The surface of exosome complex component CSL4 posed a problem of mixed chemistry. Nonpolar side chains on its strands lay beside loops bearing charges and exposed backbone groups, and a binder had to repay the cost of stripping water from each. Here the binder was an antibody Fv, varied by a script, with each step made on the current lead. All structures and binding effects described here were computed, and none was measured in a laboratory.

Target sequence: MAPPARYCIPGERLCSTEEATAGSGTYTRHGFIFSSLAGCLERKNEDNELPVVSVVRDSESQLLPNVGAVVTCKVCSINSRFAKVHILYVGSTPLKSTFRGTIRREDIRATEKDKVEVYKSFRPSDIVLAKVISLGDAQSNYLLSTAENELGVVVARSEAGVQMVPISWCEMQCPRTHTKEFRKVARVQPQFLQT

Starting design: VH: EVTLKESGPALVKPTQTLTLTCTFSGFSLTTDGIGVGWIRQPPGKALEWLANINSKDVKLYNPSLKNRLTISKDTSKNQVVLTMTNMDPVDTATYYCARIDLMWLDVWGQGTMVTVSS VL: DIQMTQSPSSLSASVGDRVTITCLASEDIDGLLAWYQQKPGKAPKLLIYAAATLQSGVPSRFSGSGSGTDYTLTISSLQPEDFATYYCQQALSRSQTFGGGTKVEIK

Structure prediction before any mutation:
């Protein structure tokens, strides 16, 4: 593993175009090569040619879901015991690759857990806000919760294929057909929390 | 009240590096799901997304401009900084910063006009 | 990159008209779309997120709909304060692209 040679800041003059060829993360002006980025200088030597200088950002850290993180998921499948999902976002950051998660029936709502039905909470292709409560087996199947009022479905399509509008904490409505469907709805307004 | 304000030079010469600072109040860039983004708008033209940074220091850049952009934050000062190198007259625009609440730009700064000319 | 094609680029309408603006994505974005309103000389304002959910304080005459690649913003009865430029933005990809905008002008 080679040590970092030099850290550059944006706009820093690096060298003359007589000494090197401009590579990625650099630009050329008035016979000089400048750093375009904040990052490490890399020099690639070429046989019988000028070396190529590049500036490379630090490697992006792999963003992994952690316990307590808010995630945005797409529902893949459901049964009477749980919903399987793919995690698309951690917080405000879309992931490069998705992770798998499970929302168990007992983790859907904070109250009346024995009356919760997965089929009345989520449907395949719904977009759901959830919170990570466990990293699962070898971080391969995250355990998620929608028990908090702010968590739950944010995007759902009606049976007619039209995107629904939330109308209460537990219902969304198709704007075309006016039919109502049950969902565990995210970002519930305070007036919906009381009966 | 959540507010954001952009600051930086109004005039930049071609080839110079632009540094813009977004100073915000009413929220902390330590809260999960919160971020700050930069968007620009050339006069009379459409919005163009530039870069985002979140509370965990994860950075995203517009692919067509990523070789010129650097975003960073100072959570103790409630600031986010955008640096854009090798400025050109086509980069003349109003530059906005905005709060990201999960995926959406829910509060915007007033914007700062940056003119790039000799 | 996910390309967002917004139409029309401009339209003229009278107070009280029903206005519809369309945004087409180059691929399915799973309803992860926002609409912004920008009045002349002002910063944009979030109107609708998650394709159909109104931001707090937004009048009910605004509505969003659509799925997959096709999304619309509708103003059911245009008011004088609604003359502005409207932008869509997809939030599925790491590229976070905007549409080209639709300017709504007084007829």
């Amino acid at each position: 593993m080679a040590p970092p040679a030099r850290y550059c800041i944006p706009g820093e003059r690096l060298c003359s175009t007589e000494e090197a060829t401009a590579g990625s993360g650099t630009y050329t002006r008035h016979g000089f090569i400048f750093s375009s980025l904040a990052g490490c200088l890399e020099r690639k030597n070429e046989d019988n040619e000028l070396p190529v200088v590049s500036v490379v950002r630090d490697s992006e850290s792999q963003l992994l879901p952690n316990v307590g993180a808010v995630v945005t998921c797409k529902v893949c499948s459901i049964n009477s015991r749980f919903a399987k999902v793919h995690i698309l976002y951690v917080g405000s950051t879309p992931l490069k690759s998705t992770f798998r998660g499970t929302i168990r029936r007992e983790d859907i709502r904070a109250t009346e857990k024995d009356k919760v039905e997965v089929y009345k909470s989520f449907r395949p292709s719904d977009i759901v806000l959830a919170k990570v409560i466990s990293l699962g087996d070898a971080q391969s199947n995250y355990l998620l919760s929608t028990a908090e009022n702010e968590l739950g479905v944010v995007v759902a399509r009606s049976e007619a294929g039209v995107q629904m509008v939330p109308i209460s904490w537990c219902e969304m409505q198709c704007p075309r057909t006016h039919t109502k469907e049950f969902r565990k709805v995210a970002r519930v307004q305070p007036q919906f929390l009381q009966t | 009240e959540v507010t954001l304000k952009e600051s930086g030079p109004a005039l930049v010469k071609p080839t110079q590096t632009l540094t813009l600072t977004c100073t915000f109040s009413g929220f902390s860039l330590t809260t999960d799901g919160i971020g700050v983004g930069w968007i620009r708008q050339p006069p009379g033209k459409a919005l163009e997304w530039l870069a985002n940074i979140n509370s965990k220091d994860v950075k995203l850049y517009n692919p067509s401009l990523k070789n010129r952009l650097t975003i960073s934050k100072d959570t103790s000062k409630n600031q986010v900084v955008l640096t854009m190198t090798n400025m050109d007259p086509v980069d003349t625009a109003t530059y906005y910063c905005a709060r990201i609440d999960l995926m959406w730009l829910d509060v915007w700064g007033q914007g700062t006009m940056v003119t790039v000319s000799s | 990159d996910i390309q967002m094609t917004q139409s029309p680029s401009s339209l003229s309408a009278s107070v009280g008209d029903r206005v519809t603006i369309t945004c087409l994505a180059s691929e399915d974005i799973d309803g992860l779309l926002a609409w912004y309103q920008q009045k002349p000389g002002k910063a944009p304002k979030l109107l609708i997120y998650a394709a159909a959910t109104l931001q707090s304080g937004v009048p009910s005459r605004f509505s969003g709909s659509g799925s997959g690649t096709d999304y619309t913003l509708t103003i059911s009865s245009l008011q004088p304060e609604d003359f502005a430029t409207y932008y869509c933005q997809q939030a599925l990809s790491r590229s976070q692209t905007f549409g080209g905008g639709t300017k709504v002008e007084i007829k």

Numbering is sequential along each chain. Binder residues are marked HC (heavy chain) or LC (light chain), and unmarked residues belong to the target.

## Step 1: LC R94D

LC R94, in CDR-L3, formed a salt bridge with E60, hydrogen-bonded to the backbone of P94, and lay against P94 and K96. According to the prediction, LC R94D made the binder far worse at holding the target. No reliable pose emerged. A short acidic side chain probably could not replace the arginine contacts and may have been repelled by E60. The starting design remained the lead.

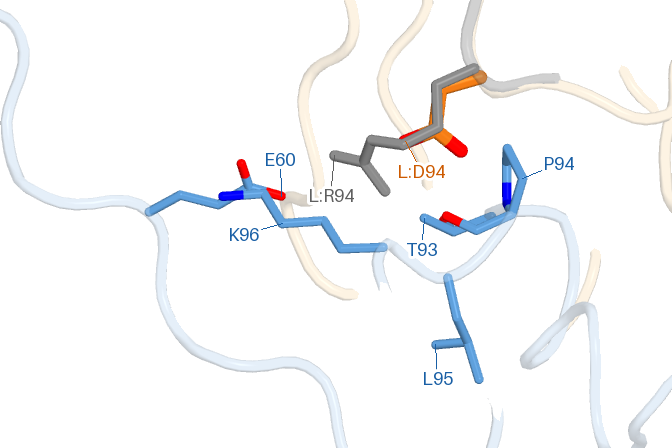
LC R94D, overlaid on the earlier pose, with the old side chain gray, the new one orange, and target residues including E60, P94 and K96 blue. These views use one predicted model apiece and draw its polar contacts as dashes; the description keeps to bonds found in a majority of the models.

## Step 2: LC D30L + LC R94N

LC D30, in CDR-L1, paired with the charge of K74 and touched I127, while LC R94 paired with E60. In the model, this variant looked like a worse binder than the current lead and was dropped. The leucine only grazed K74, L88, I127 and V155, and the asparagine only grazed P94 and K96. Losing the salt bridges with little compensation was the likely cause.

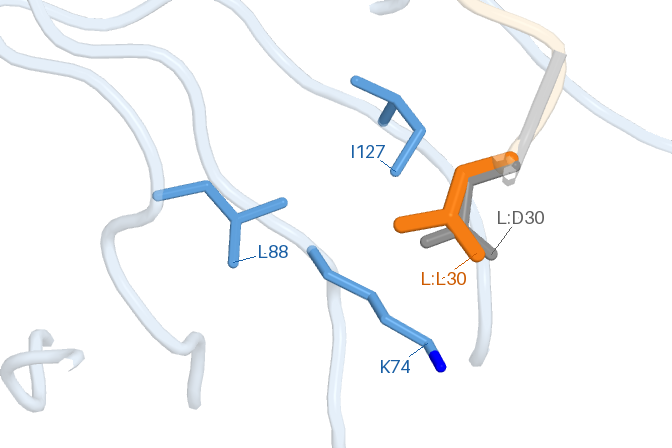
LC D30L beside target residues K74, L88 and I127.

## Step 3: HC I34T + HC Y61A + LC S93L + LC R94Y

HC Y61, in CDR-H2, rested on R57 and hydrogen-bonded to it, and LC R94 bridged to E60. HC I34 and LC S93 merely brushed S92 and P94, respectively. The computed verdict on the combination was strongly detrimental, and it was discarded. Without a dependable pose, lost polar contacts at R57 and E60 were only a plausible explanation.

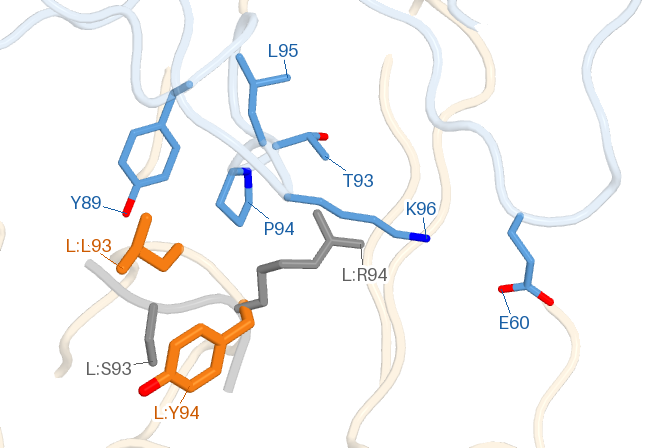
LC R94Y + LC S93L near target residues E60, Y89, P94 and K96.

## Step 4: LC A51K + LC S93I

LC A51, in CDR-L2, had marginal contact with Q163, as did LC S93 with P94. The prediction was that this pair, if tested, should come out far behind the current lead, which was retained. The variant could not be placed with confidence. The old contacts did not explain so large a loss, although the bulkier side chains may have lacked room.

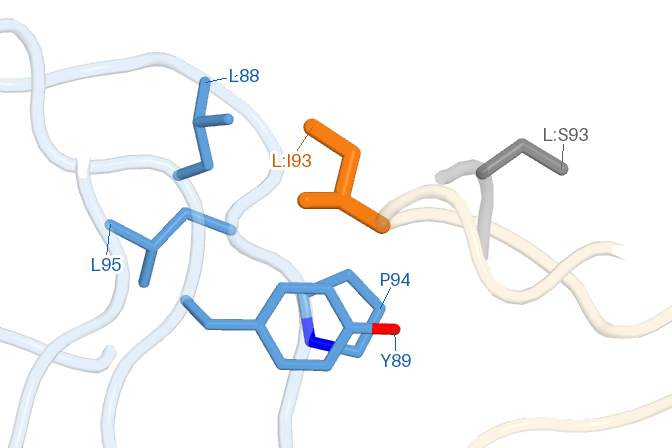
LC S93I, overlaid on the earlier pose, near target residues L88, Y89, P94 and L95.

## Step 5: LC A50W + LC T53Y

In CDR-L2, LC A50 hydrogen-bonded to Q163 through its backbone, and LC T53 scarcely reached V154 and P166. The substitutions appeared beneficial to predicted binding, and the variant became the current lead.

The tryptophan kept the backbone bond and covered L129, V154 and V155. The tyrosine lay against V154, P166 and V188 and hydrogen-bonded to the V154 backbone. Elsewhere, HC D32 lost its bond to the V70 backbone. The aromatic rings probably buried nonpolar surface that the smaller residues had left open, though their separate shares were unresolved.

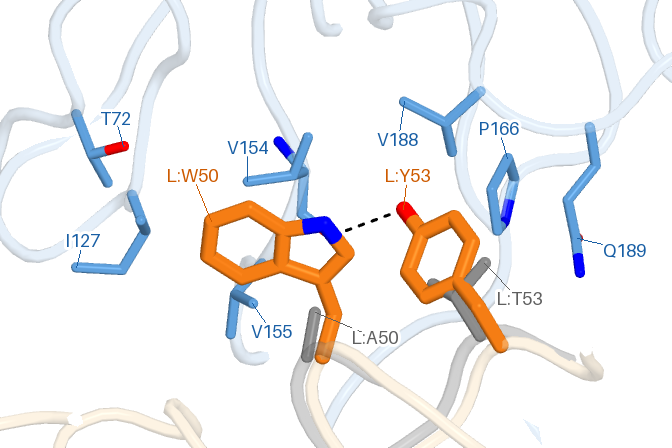
LC A50W + LC T53Y among target residues I127, V154, V155, P166 and V188.

## Step 6: LC A91H

LC A91, in CDR-L3, made a backbone hydrogen bond to Y89. According to the prediction, LC A91H made the binder better at holding the target, and it was carried forward. The histidine kept the same bond, while LC L32 and LC W50 gained contact with I127 and LC Q96 bonded to Y89. Any benefit therefore seemed indirect, perhaps arising from small shifts in neighbouring residues.

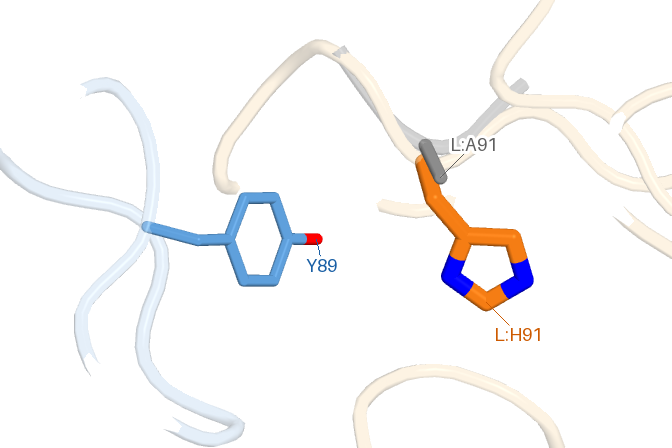
LC A91H beside target residue Y89.

## Step 7: HC G33Q + LC D30I + LC L32F + LC A51N

HC G33, in CDR-H1, skimmed G91 and S92, and LC A51 skimmed Q163. In CDR-L1, LC D30 and LC L32 both touched I127, with the aspartate also bridging to K74. The modelled variant looked like a better binder than the current lead and replaced it.

HC Q33 reached V70, LC I30 stayed on I127, LC F32 spread across T72, L88, Y89 and I127, and LC N51 hydrogen-bonded to Q163. HC D32 gained a backbone bond with S92. The salt bridges to K74 and from LC D28 to R157 disappeared, along with some CDR-H3 contact. Broader packing and new hydrogen bonds apparently outweighed these losses, but no single substitution could be credited.

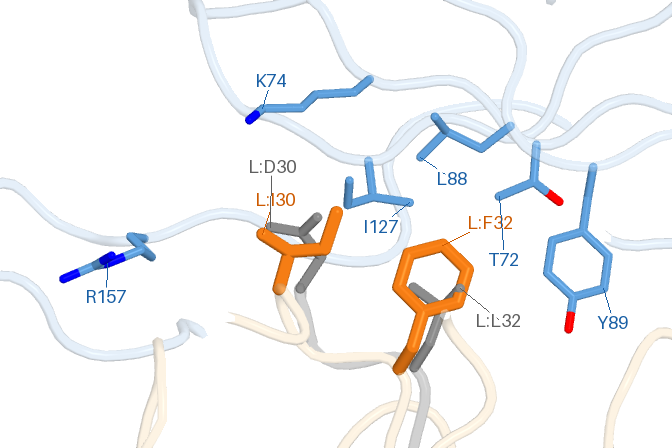
LC D30I + LC L32F near target residues T72, K74, L88, Y89 and I127.

## Step 8: HC Q33G + LC I30D + LC W50A + LC H91A

These reversions replaced HC Q33 on V70, LC I30 on I127, LC H91 beside Y89, and LC W50, which by now covered T72, I127, V154 and V155. The predicted verdict was strongly detrimental, so the lead stood. The K74 and R157 salt bridges returned, but the V70 contact, the tryptophan packing and hydrogen bonds to S92 were lost, as was the bond from LC Q96 to Y89. The restored charge pairs seemed an inadequate exchange.

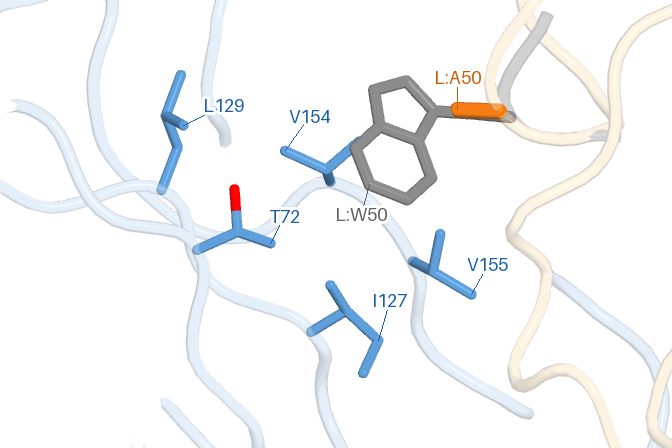
LC W50A with target residues T72, I127, L129, V154 and V155.

## Step 9: LC I30F + LC W50A

LC I30 and LC W50 both touched I127, and the tryptophan extended to T72, V154 and V155. If tested, the variant was expected to fall far behind the current lead, and it was set aside. The phenylalanine contacted K74 and I127, while the alanine kept only the backbone bond to Q163. A ring added in CDR-L1 apparently did not make up for the one removed from CDR-L2.

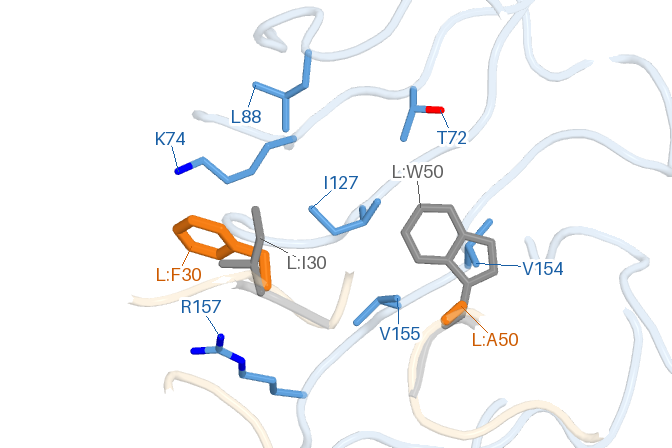
LC W50A + LC I30F near target residues T72, K74, I127, V154 and V155.

## Step 10: LC H91A

LC H91 bonded to Y89 through its backbone. Returning it to alanine appeared inconsequential for computed binding, and the lead kept histidine. The backbone bond survived, and LC D28 regained its salt bridge with R157. The advantage seen in step 6 may thus have depended on surroundings that step 7 had since changed.

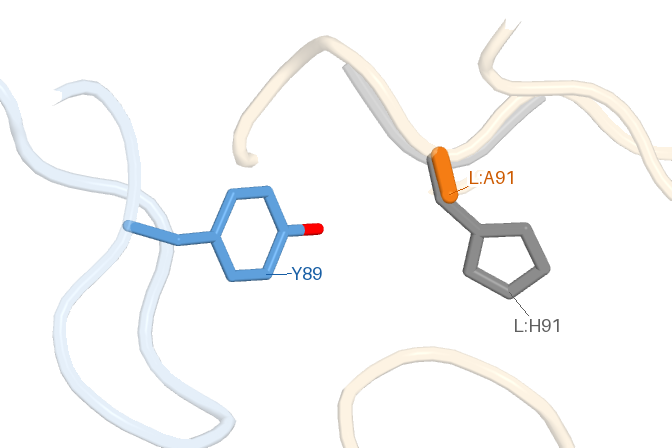
LC H91A beside target residue Y89.

## Step 11: HC D32N + HC Y61G + HC I100W + LC Y53E

HC D32 bonded to S92 through its backbone, HC Y61 held R57, and HC I100, in CDR-H3, brushed S92. LC Y53 bonded to the V154 backbone and lay against V154, P166, V188 and Q189. According to the prediction, the combination made the binder far worse at holding the target, and it was rejected.

HC N32 kept a backbone bond, and HC W100 still only brushed S92. HC G61 had no stable contact, and LC E53 retained only P166. Removing the tyrosines was the likeliest cause, perhaps compounded by placing a charge near nonpolar surface.

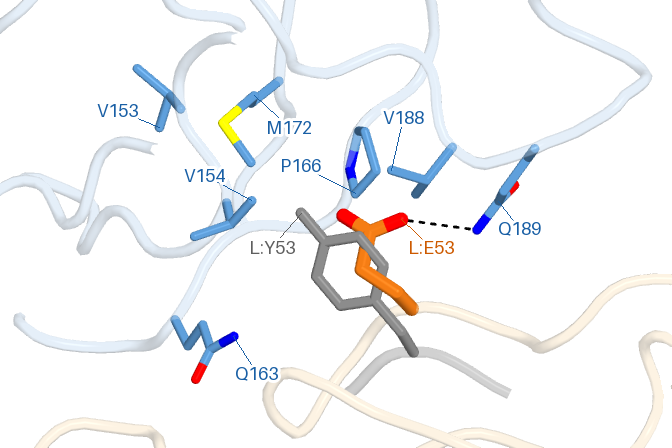
LC Y53E near target residues V154, P166, V188 and Q189.

## Step 12: LC W50A

LC W50, lying across T72, I127, V154 and V155, was now replaced alone. In the model, the variant looked like a worse binder than the current lead, so tryptophan stayed. Alanine preserved the backbone bond to Q163 but none of the packing, which pointed to the indole ring as the useful part. The milder loss than in step 9 suggested that LC I30F had added a cost there.

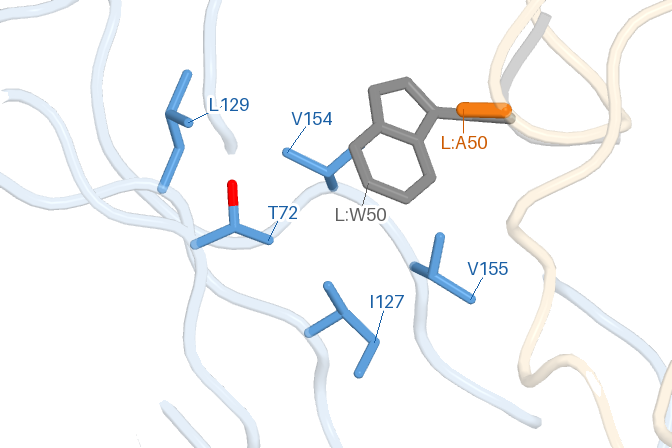
LC W50A facing target residues T72, I127, L129, V154 and V155.

## Step 13: HC Q33E + LC W50A

HC Q33 rested on V70, and LC W50 on the patch around I127 and V154. The computed verdict on this pair was detrimental, leaving the lead unchanged. Glutamate kept the V70 contact, while the tryptophan packing was again lost. Since the outcome resembled that of LC W50A alone, the added charge probably mattered little.

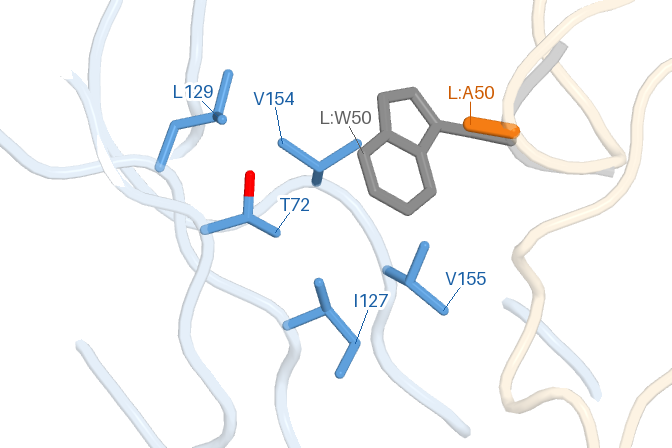
LC W50A alongside target residues T72, I127, L129, V154 and V155.

## Step 14: LC L92V

LC L92, in CDR-L3, had only glancing contact with P94. If tested, LC L92V was expected to come out about level with the current lead, and it was not adopted. Valine made no lasting contact with the target, consistent with a position that contributed little directly.

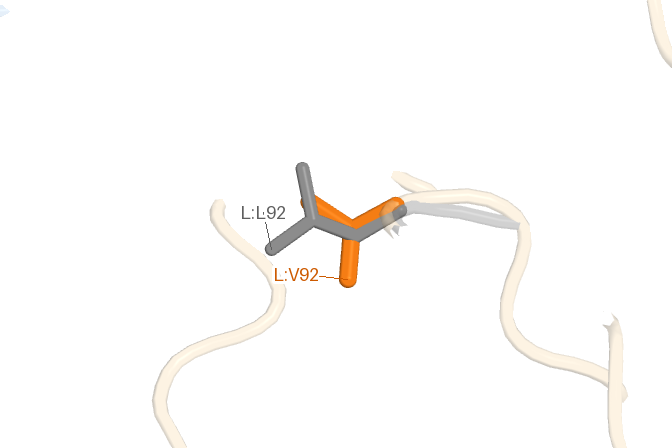
LC L92V, with no target residue close enough to be drawn.

## Step 15: LC R94A

LC R94 still bridged to E60, bonded to the P94 backbone and lay along P94 and K96. LC R94A appeared detrimental to predicted binding, and arginine was kept. Alanine only grazed P94, and some light-chain contact with T72, L88 and I127 was lost despite gains elsewhere. Because even a small neutral replacement fared worse, the arginine's own interactions probably mattered.

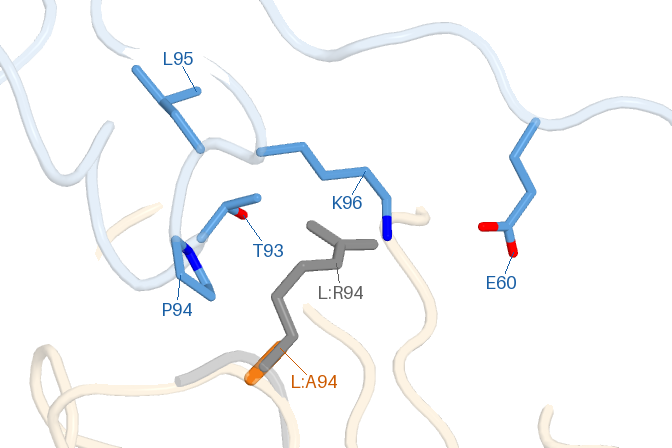
LC R94A near target residues E60, P94 and K96.

## The final design and the preferences of the site

The best design overall was the lead from step 7, predicted to bind far better than the start. It carried HC G33Q + LC D30I + LC L32F + LC A50W + LC A51N + LC T53Y + LC A91H.

Final design: VH: EVTLKESGPALVKPTQTLTLTCTFSGFSLTTDQIGVGWIRQPPGKALEWLANINSKDVKLYNPSLKNRLTISKDTSKNQVVLTMTNMDPVDTATYYCARIDLMWLDVWGQGTMVTVSS VL: DIQMTQSPSSLSASVGDRVTITCLASEDIIGFLAWYQQKPGKAPKLLIYWNAYLQSGVPSRFSGSGSGTDYTLTISSLQPEDFATYYCQQHLSRSQTFGGGTKVEIK

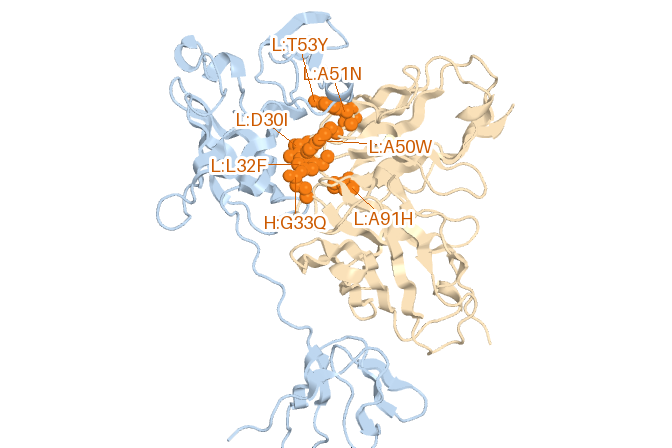
The whole final complex, with the target pale blue, the binder pale orange, and side chains that differ from the start as orange spheres.

The predictions favored aromatic cover over the target's nonpolar strands, together with a long basic side chain near E60. The clearest evidence, from single substitutions, supported tryptophan at LC 50 and arginine at LC 94. Evidence from combined substitutions supported tyrosine at LC 53 against V154 and P166, tyrosine at HC 61 against R57, and the group of LC I30, LC F32, LC N51 and HC Q33. Heavy-chain framework contacts around P10, Y27 and R29 were present in the final design but were never varied.

The predictions tolerated alanine at LC 91 and valine at LC 92. They disfavored shrinking LC 50 or replacing LC R94 and, less certainly, an acid at LC 53, phenylalanine at LC 30, or lysine at LC 51 combined with isoleucine at LC 93. The salt bridges to K74 and R157 could be traded for wider packing and new hydrogen bonds, whereas every variant that gave up the arginine facing E60 was predicted to bind worse.